# A two-helix minibinder against Paenibacillus sigma-70

The surface this binder covers on RNA polymerase subunit sigma-70 from Paenibacillus is mostly helical, with patches of aromatic and aliphatic side chains set among charged ones. The binder is a 67-residue miniprotein that lays two helices across it.

Target sequence: MKPNITHEQVLRILSGDQVAFTAFYEENRDMLYYQAYRFLKHREDAEDVVQEAYIRIYLNLHTYNFSCRINTWMKRIVKNLCIDRVRRNKSKPHYSIDEQNSEGSNFILETLSDGEKTPDQQVVDNEESKRVLHLVKTMPDQYKNVFLLRFFSDYSLIEIADNLSMEVNTVKSRIFRGRAYLRRKYRVS

Starting binder: DDIDEDDEEFDKGIKLIFVKKKIHRLERRYDRLKKNSDPDDKEAKLKLKVLEMILKTYYAKRKELSS

In silico complex, binder last:
């Protein structure tokens, strides 16, 4: 079990120390992402929740009083954000994607986020990146979860094996098959 | 582990694509928040600071994967 955050680490993060923040972010982001993904079943929504969580964590870190472990405190923030997002999706007024008639669409952005706009150098990489990201979405489910944990979440093979309760050799095999899937499909398109 | 050289370069390329996507989404969120907030809004300034710190983390990762 990892040692809990110290008072000194909290003070460094609150002062805006980039090194302290980066260590804190990298150490905890994957745990929070996995929690959000289990709730939302959607990769990009989980990523957005984790980003919002770190904003909330930073704004409220001065209130952390060490009565629980820092990761328990952070998980509570993520849980609340996931609940809010699910409620918002279900109780939303009728400004769905079909409600583009209302022209204010603001949260469904598969086209908007992937190259609807033309920043400079991203235009060139954007087309290749869009193709690869689409192929990952079409990957068979038995490989896709392992592949995303490896490449989107940056988990080690051992961490993936523990997280999914599978053998390390099975993780390796699924990553290998995910690579083969992408290589085959990328060349065809 | 016995990963071959082509697989290592392939993996770096895939990781870089995901990091670039994270950067793009964060930059758009940063720009949207900046445009839509009052310059005197202290909470928005803190949000922008946090997004900036997250972006710096991914800029460093992009540099690492690109070398």

Structures and outcomes alike are computed, with each effect judged by comparing predicted interfaces and none measured. Every variant is built on the best design so far, called the baseline, and compared with it. Replacements always refer to the binder.

## Hydrophobic contacts along both helices

L46F with Y58W, both in helix 2, is predicted to weaken binding. Binder Phe46 keeps the leucine's contact with target Leu59 and adds target Tyr58. Binder Trp58 hydrogen-bonds to and packs against target Tyr25, as the tyrosine did, and also reaches target Arg29. These local gains do not explain the decline, though binder Lys21 and His24 lose packing elsewhere.

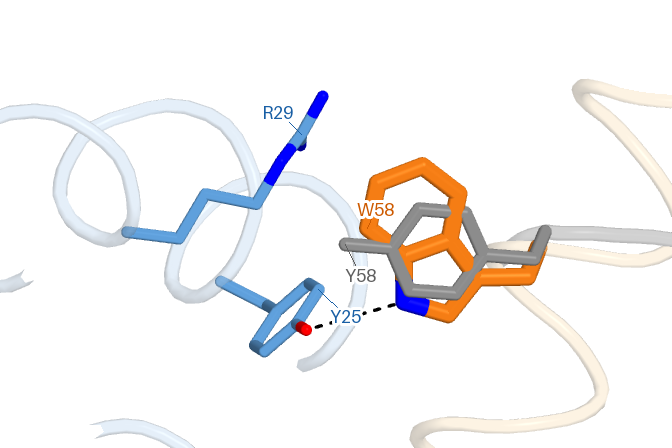
Y58W beside target Tyr25 and Arg29, with the old side chain gray, the new one orange and target residues blue. These views use one predicted model apiece and draw its polar contacts as dashes; the description keeps to bonds found in a majority of the models.

For I3E, F18H and I54V together, the computed result is weaker binding. Binder Phe18, in helix 1, packs among target Leu133, Leu148, Phe151 and Phe152, whereas histidine holds only Phe152, adding a hydrogen bond to its backbone. A smaller, polar ring probably suits this hydrophobic cluster poorly. Binder Val54 retains target Phe21 and Tyr25, and loop position 3 had little contact to lose.

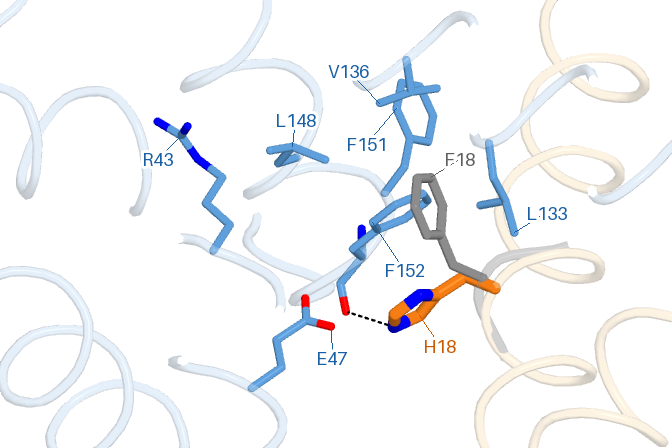
F18H with target Leu133, Leu148, Phe151 and Phe152.

According to the prediction, the L46F and K49P variant binds far worse than the baseline. The binder adopts a different pose, with its Phe46 against target Thr22 instead of Leu59. Proline gives up the hydrogen bond from binder Lys49 to target Tyr58 and, lacking a backbone NH, may also distort helix 2.

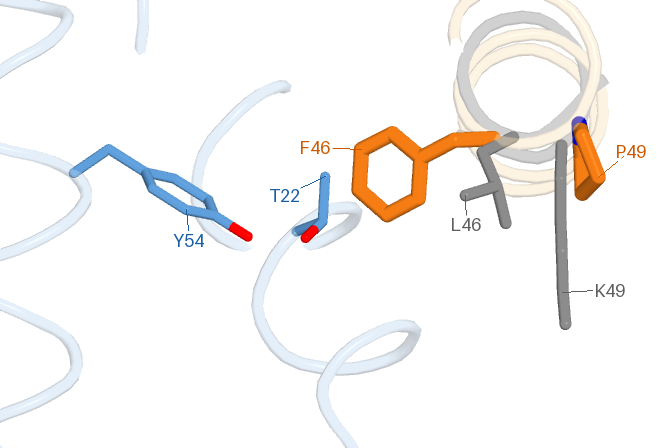
L46F and K49P near target Thr22 and Tyr54, with the old binder laid onto the new pose.

## Polar groups at the interface

D1Y with I17N is predicted to leave binding essentially unchanged, so the baseline stands. Tyrosine removes the salt bridge between the binder's N-terminal aspartate and target Lys172. In helix 1, Ile17 packs against target Ser129, Val132 and Leu133; asparagine loses Leu133 but hydrogen-bonds to Ser129. Either both positions are tolerant or the effects offset each other.

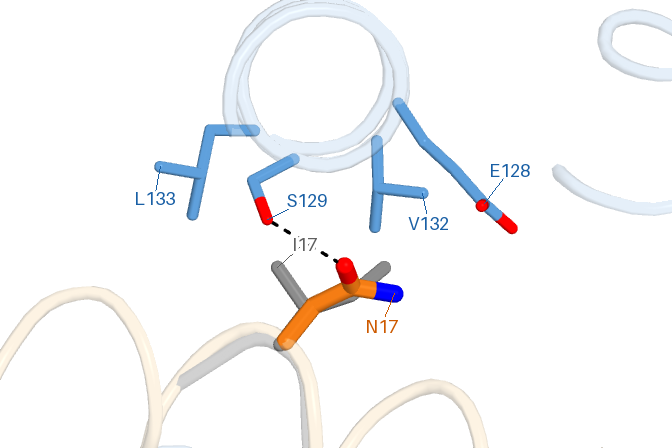
I17N with target Ser129, Val132 and Leu133.

Weaker binding is computed for K15E with Y58H. Binder Glu15 turns a like-charge encounter with target Arg150 into a salt bridge and still packs on target Phe151. Binder His58 keeps the hydrogen bond to target Tyr25 but no longer packs against it. That loss may outweigh the improved charge pairing, although the two effects cannot be separated.

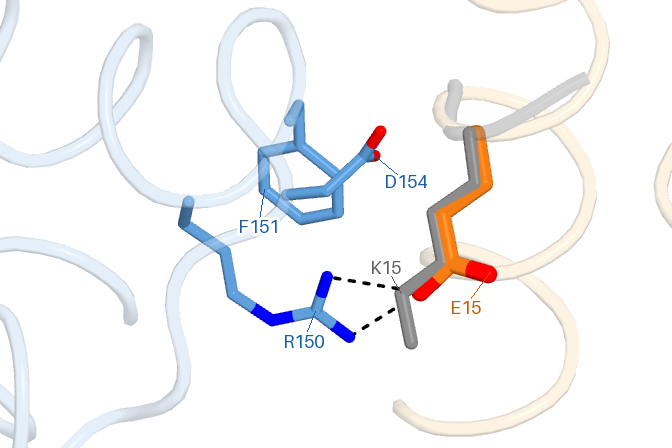
K15E beside target Arg150, Phe151 and Asp154.

The R29G and K49V variant is modelled as binding far worse than the baseline. Binder Arg29, in helix 1, hydrogen-bonds to target Gln51 and forms a salt bridge with Glu52; glycine does neither and is a poor helix former. Binder Val49 only grazes target Tyr58, to which the lysine was hydrogen-bonded. The pose shifts, plausibly because both helices lose a polar attachment.

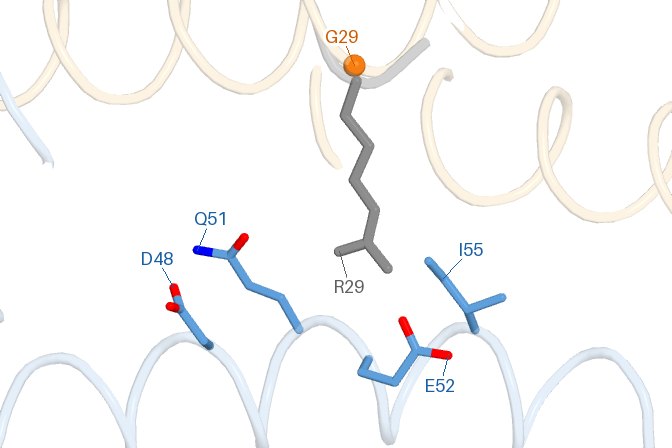
R29G with target Asp48, Gln51, Glu52 and Ile55.

F10Q with M53N is predicted to weaken binding greatly. In the baseline, binder Phe10 lies against target Arg179, Leu182 and Arg183, while binder Met53 packs among target Gly16, Gln18, Phe21 and Tyr58. The variant cannot be placed reliably, so its contacts are unknown. Substituting polar amides probably removes important nonpolar surface from one or both helices.

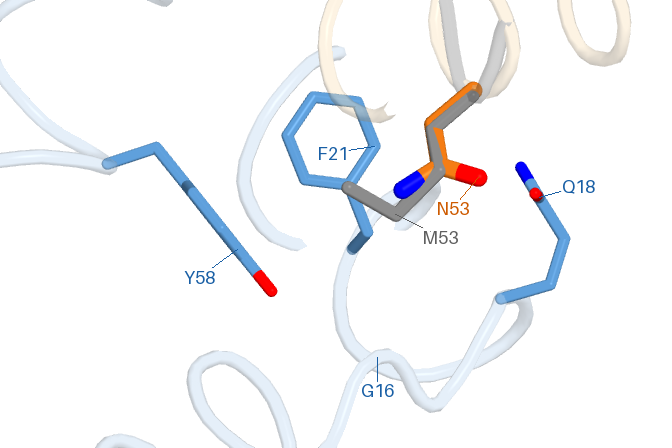
M53N near target Gly16, Gln18, Phe21 and Tyr58, with the variant laid onto the earlier design's pose.

## Around target Glu52 and Phe151

Computed for L46I with K47R: tighter binding to the target. Binder Ile46 packs on target Tyr58 as well as Leu59. Binder Arg47 keeps the lysine's contact with target Ile55 and gains a salt bridge with Glu52, despite lying near the target's positive Arg56. The bridge is an attractive explanation, especially as Phe46 reached the same tyrosine in a variant that fared worse, but neither replacement is tested alone. Both enter the baseline.

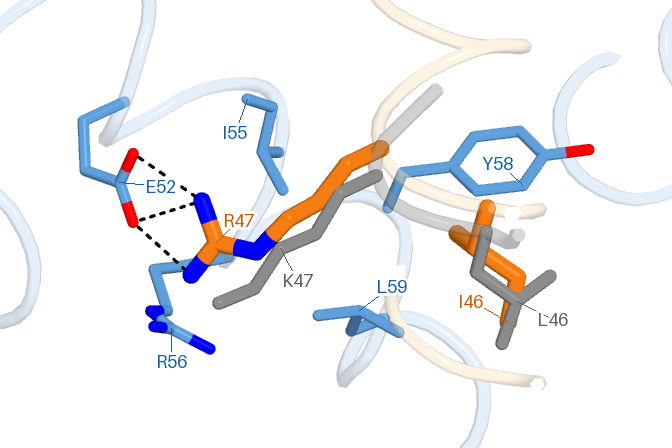
K47R and L46I with target Glu52, Ile55, Arg56, Tyr58 and Leu59.

According to the prediction, the I14V and K20D variant binds about as well as the baseline, and it is not kept. Shortening binder Ile14 loses target Leu182 but preserves packing on Phe147 and Phe151, which may be the part that matters. Binder position 20 has no persistent target contact with either charge.

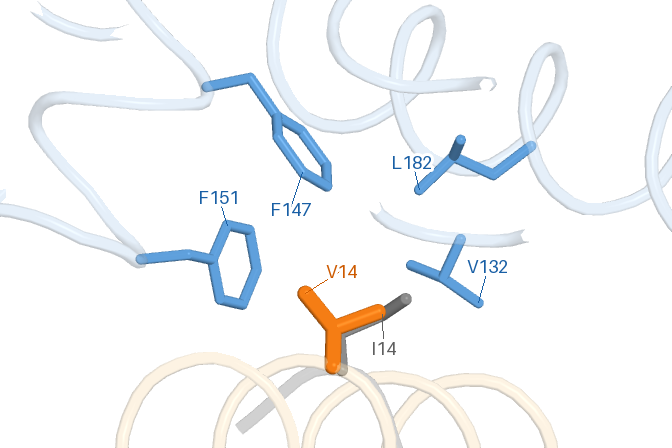
I14V among target Val132, Phe147, Phe151 and Leu182.

L26V, E43Y and R47H together are predicted to weaken binding sharply. Binder Val26 scarcely reaches target Gln51, on which the leucine packed. Binder Tyr43 trades a salt bridge with target Arg56 for packing on Leu59. Binder His47 retains target Ile55 but loses the bridge to Glu52, as does binder Arg29. The breakdown of this charge network probably contributes.

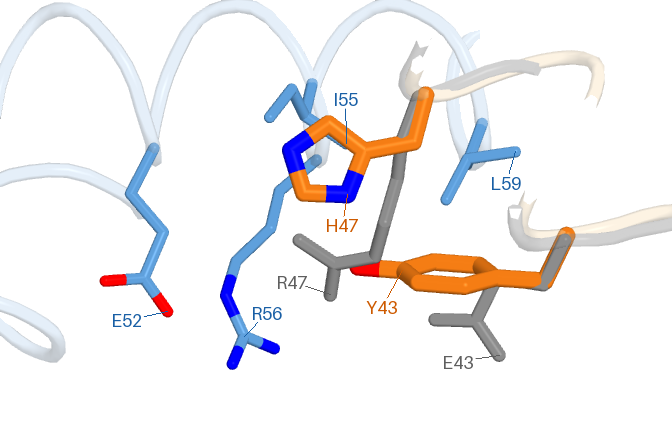
R47H and E43Y with target Glu52, Ile55, Arg56 and Leu59.

Much weaker binding is computed for I46P with R47L. Binder Pro46 touches target Leu59 but loses Tyr58, and it may strain the helix. Binder Leu47 packs on target Ile55 and Ile108 and removes the like-charge pairing with Arg56, but it cannot bridge to Glu52. As with histidine, packing may be an inadequate substitute for that bridge.

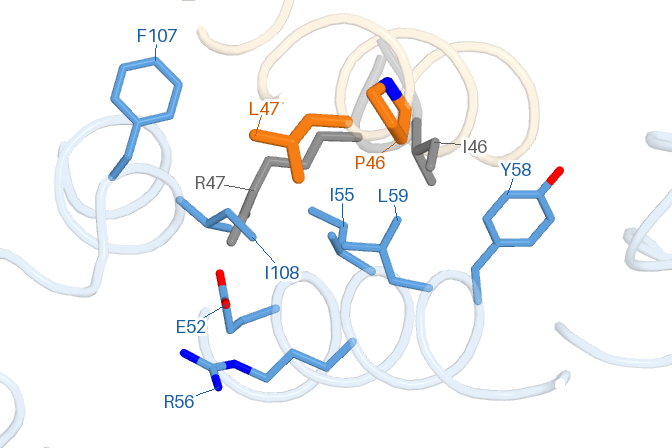
R47L and I46P with target Glu52, Ile55, Tyr58, Leu59 and Ile108.

## The middle of helix 1 and the face of helix 2

The F10M and K21R variant is modelled as binding better than the baseline. Methionine covers the same target residues as binder Phe10: Arg179, Leu182 and Arg183. Binder Lys21 by now only brushes the target, whereas arginine forms salt bridges with target Glu44 and Glu47. Its long reach and broad guanidinium group suit neighbouring carboxylates, making it the likelier contributor. Both replacements are carried forward.

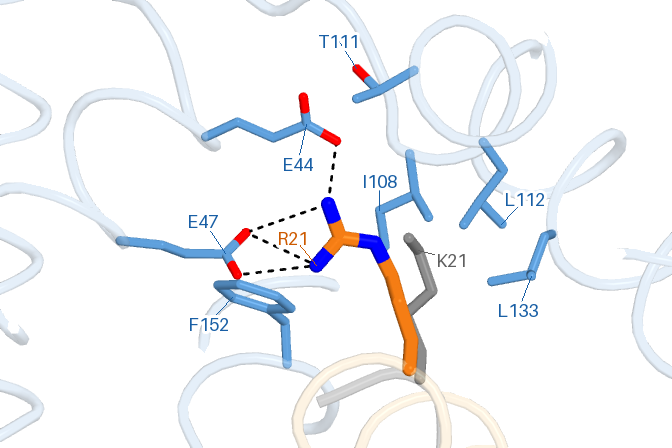
K21R with target Glu44, Glu47, Leu133 and Phe152.

L26F, R28D and K49E together are predicted to weaken binding greatly. Binder Phe26 still packs on target Gln51, and binder positions 28 and 49 make marginal contact at most, before or after. Elsewhere, binder Arg21 loses its bridge to target Glu44, and binder Arg29 its bridge to Glu52. Added bulk or the charge reversals near an acidic surface could be responsible, but the local contacts do not settle it.

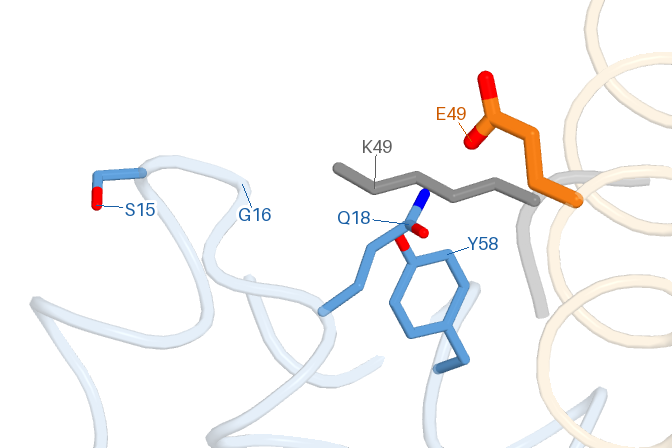
K49E near target Ser15, Gly16, Gln18 and Tyr58.

For F18Y with L26W, the computed result is far weaker binding. Binder Tyr18 keeps target Phe152 but loses Leu133, Leu148 and Phe151, much as histidine did, suggesting that this cluster accommodates polar rings poorly. Binder Trp26 packs on target Gln51 just as leucine does, although its bulk may also disturb the fit.

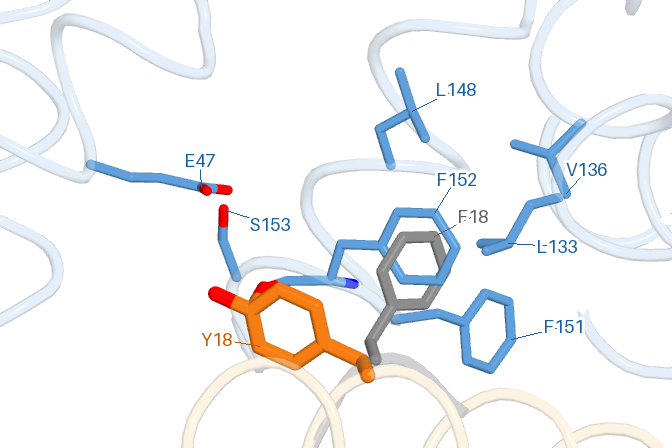
F18Y with target Leu133, Leu148, Phe151 and Phe152.

According to the prediction, the R29L and I54A variant binds far worse than the baseline. Binder Leu29 loses the arginine's hold on target Gln51 and Glu52, and the pose shifts, as it did with glycine. Since leucine favors helices, the missing polar contacts are a plausible shared cause. Binder Ala54 also falls short of target Phe21 and Tyr25, which isoleucine and valine both reach.

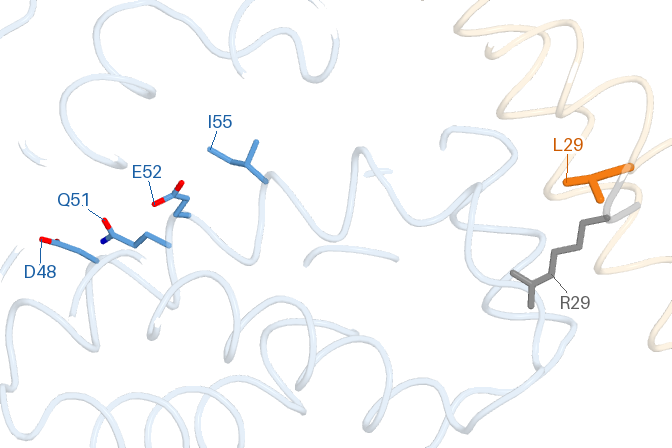
R29L with target Asp48, Gln51, Glu52 and Ile55.

M10F, I17V and T57I together are predicted to strengthen binding. The restored binder Phe10 and the shorter Val17 keep their predecessors' contacts. Binder Thr57 hydrogen-bonds to target Thr22 and packs on Thr22 and Glu26; isoleucine gives up that bond and packs on target Phe21, Thr22 and Tyr25. Binder Lys61 also gains a salt bridge with target Glu26. Better hydrophobic coverage of the aromatic patch is a reasonable inference, though no replacement is isolated. All three are kept.

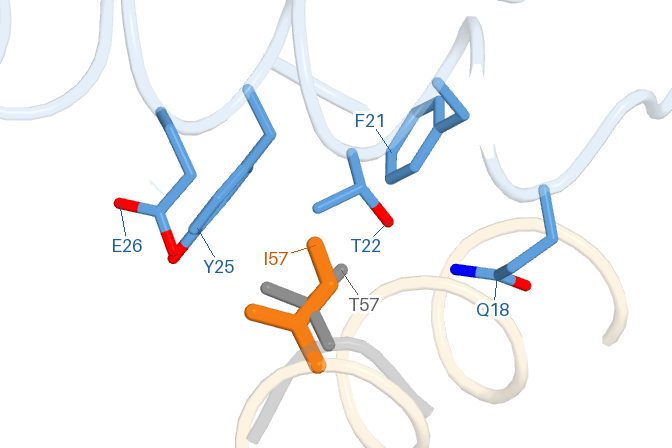
T57I with target Gln18, Phe21, Thr22, Tyr25 and Glu26.

## The assembled interface

This last variant is the best overall, differing from the start by I17V, K21R, L46I, K47R and T57I. It is predicted to bind far better than the starting design, with a confidently modelled interface.

Final binder: DDIDEDDEEFDKGIKLVFVKRKIHRLERRYDRLKKNSDPDDKEAKIRLKVLEMILKIYYAKRKELSS

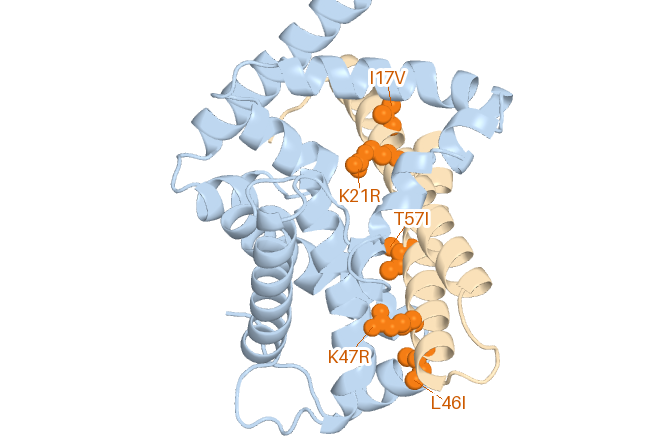
The final complex, with the target pale blue, the binder pale orange and side chains that differ from the start as orange spheres.

## What the target wants from a binder

The predictions favor hydrophobic packing on both helices, though every variant combines replacements and individual preferences remain inferences. In helix 1, binder position 10 suits phenylalanine or methionine against target Leu182 and its neighbouring arginines, and position 18 suits phenylalanine in the cluster around target Phe151 and Phe152. Binder positions 14 and 17 accept valine. In helix 2, the favored binder residues are Ile46 against target Tyr58 and Leu59, and Met53, Ile54, Ile57 and Tyr58 over the patch around target Phe21 and Tyr25.

Between these patches, the predictions favor arginine: at binder positions 21 and 25 facing target Glu44, Glu47 and Asp48, and at binder positions 29 and 47 facing target Glu52.

They argue against proline in helix 2, polar groups at binder positions 10, 18 and 53, shrinking position 54, and removing the positive charge at 29 or 47. Binder Leu26 and Lys49 are best retained, since every variant altering either is predicted to bind far worse, although other replacements always accompany the change.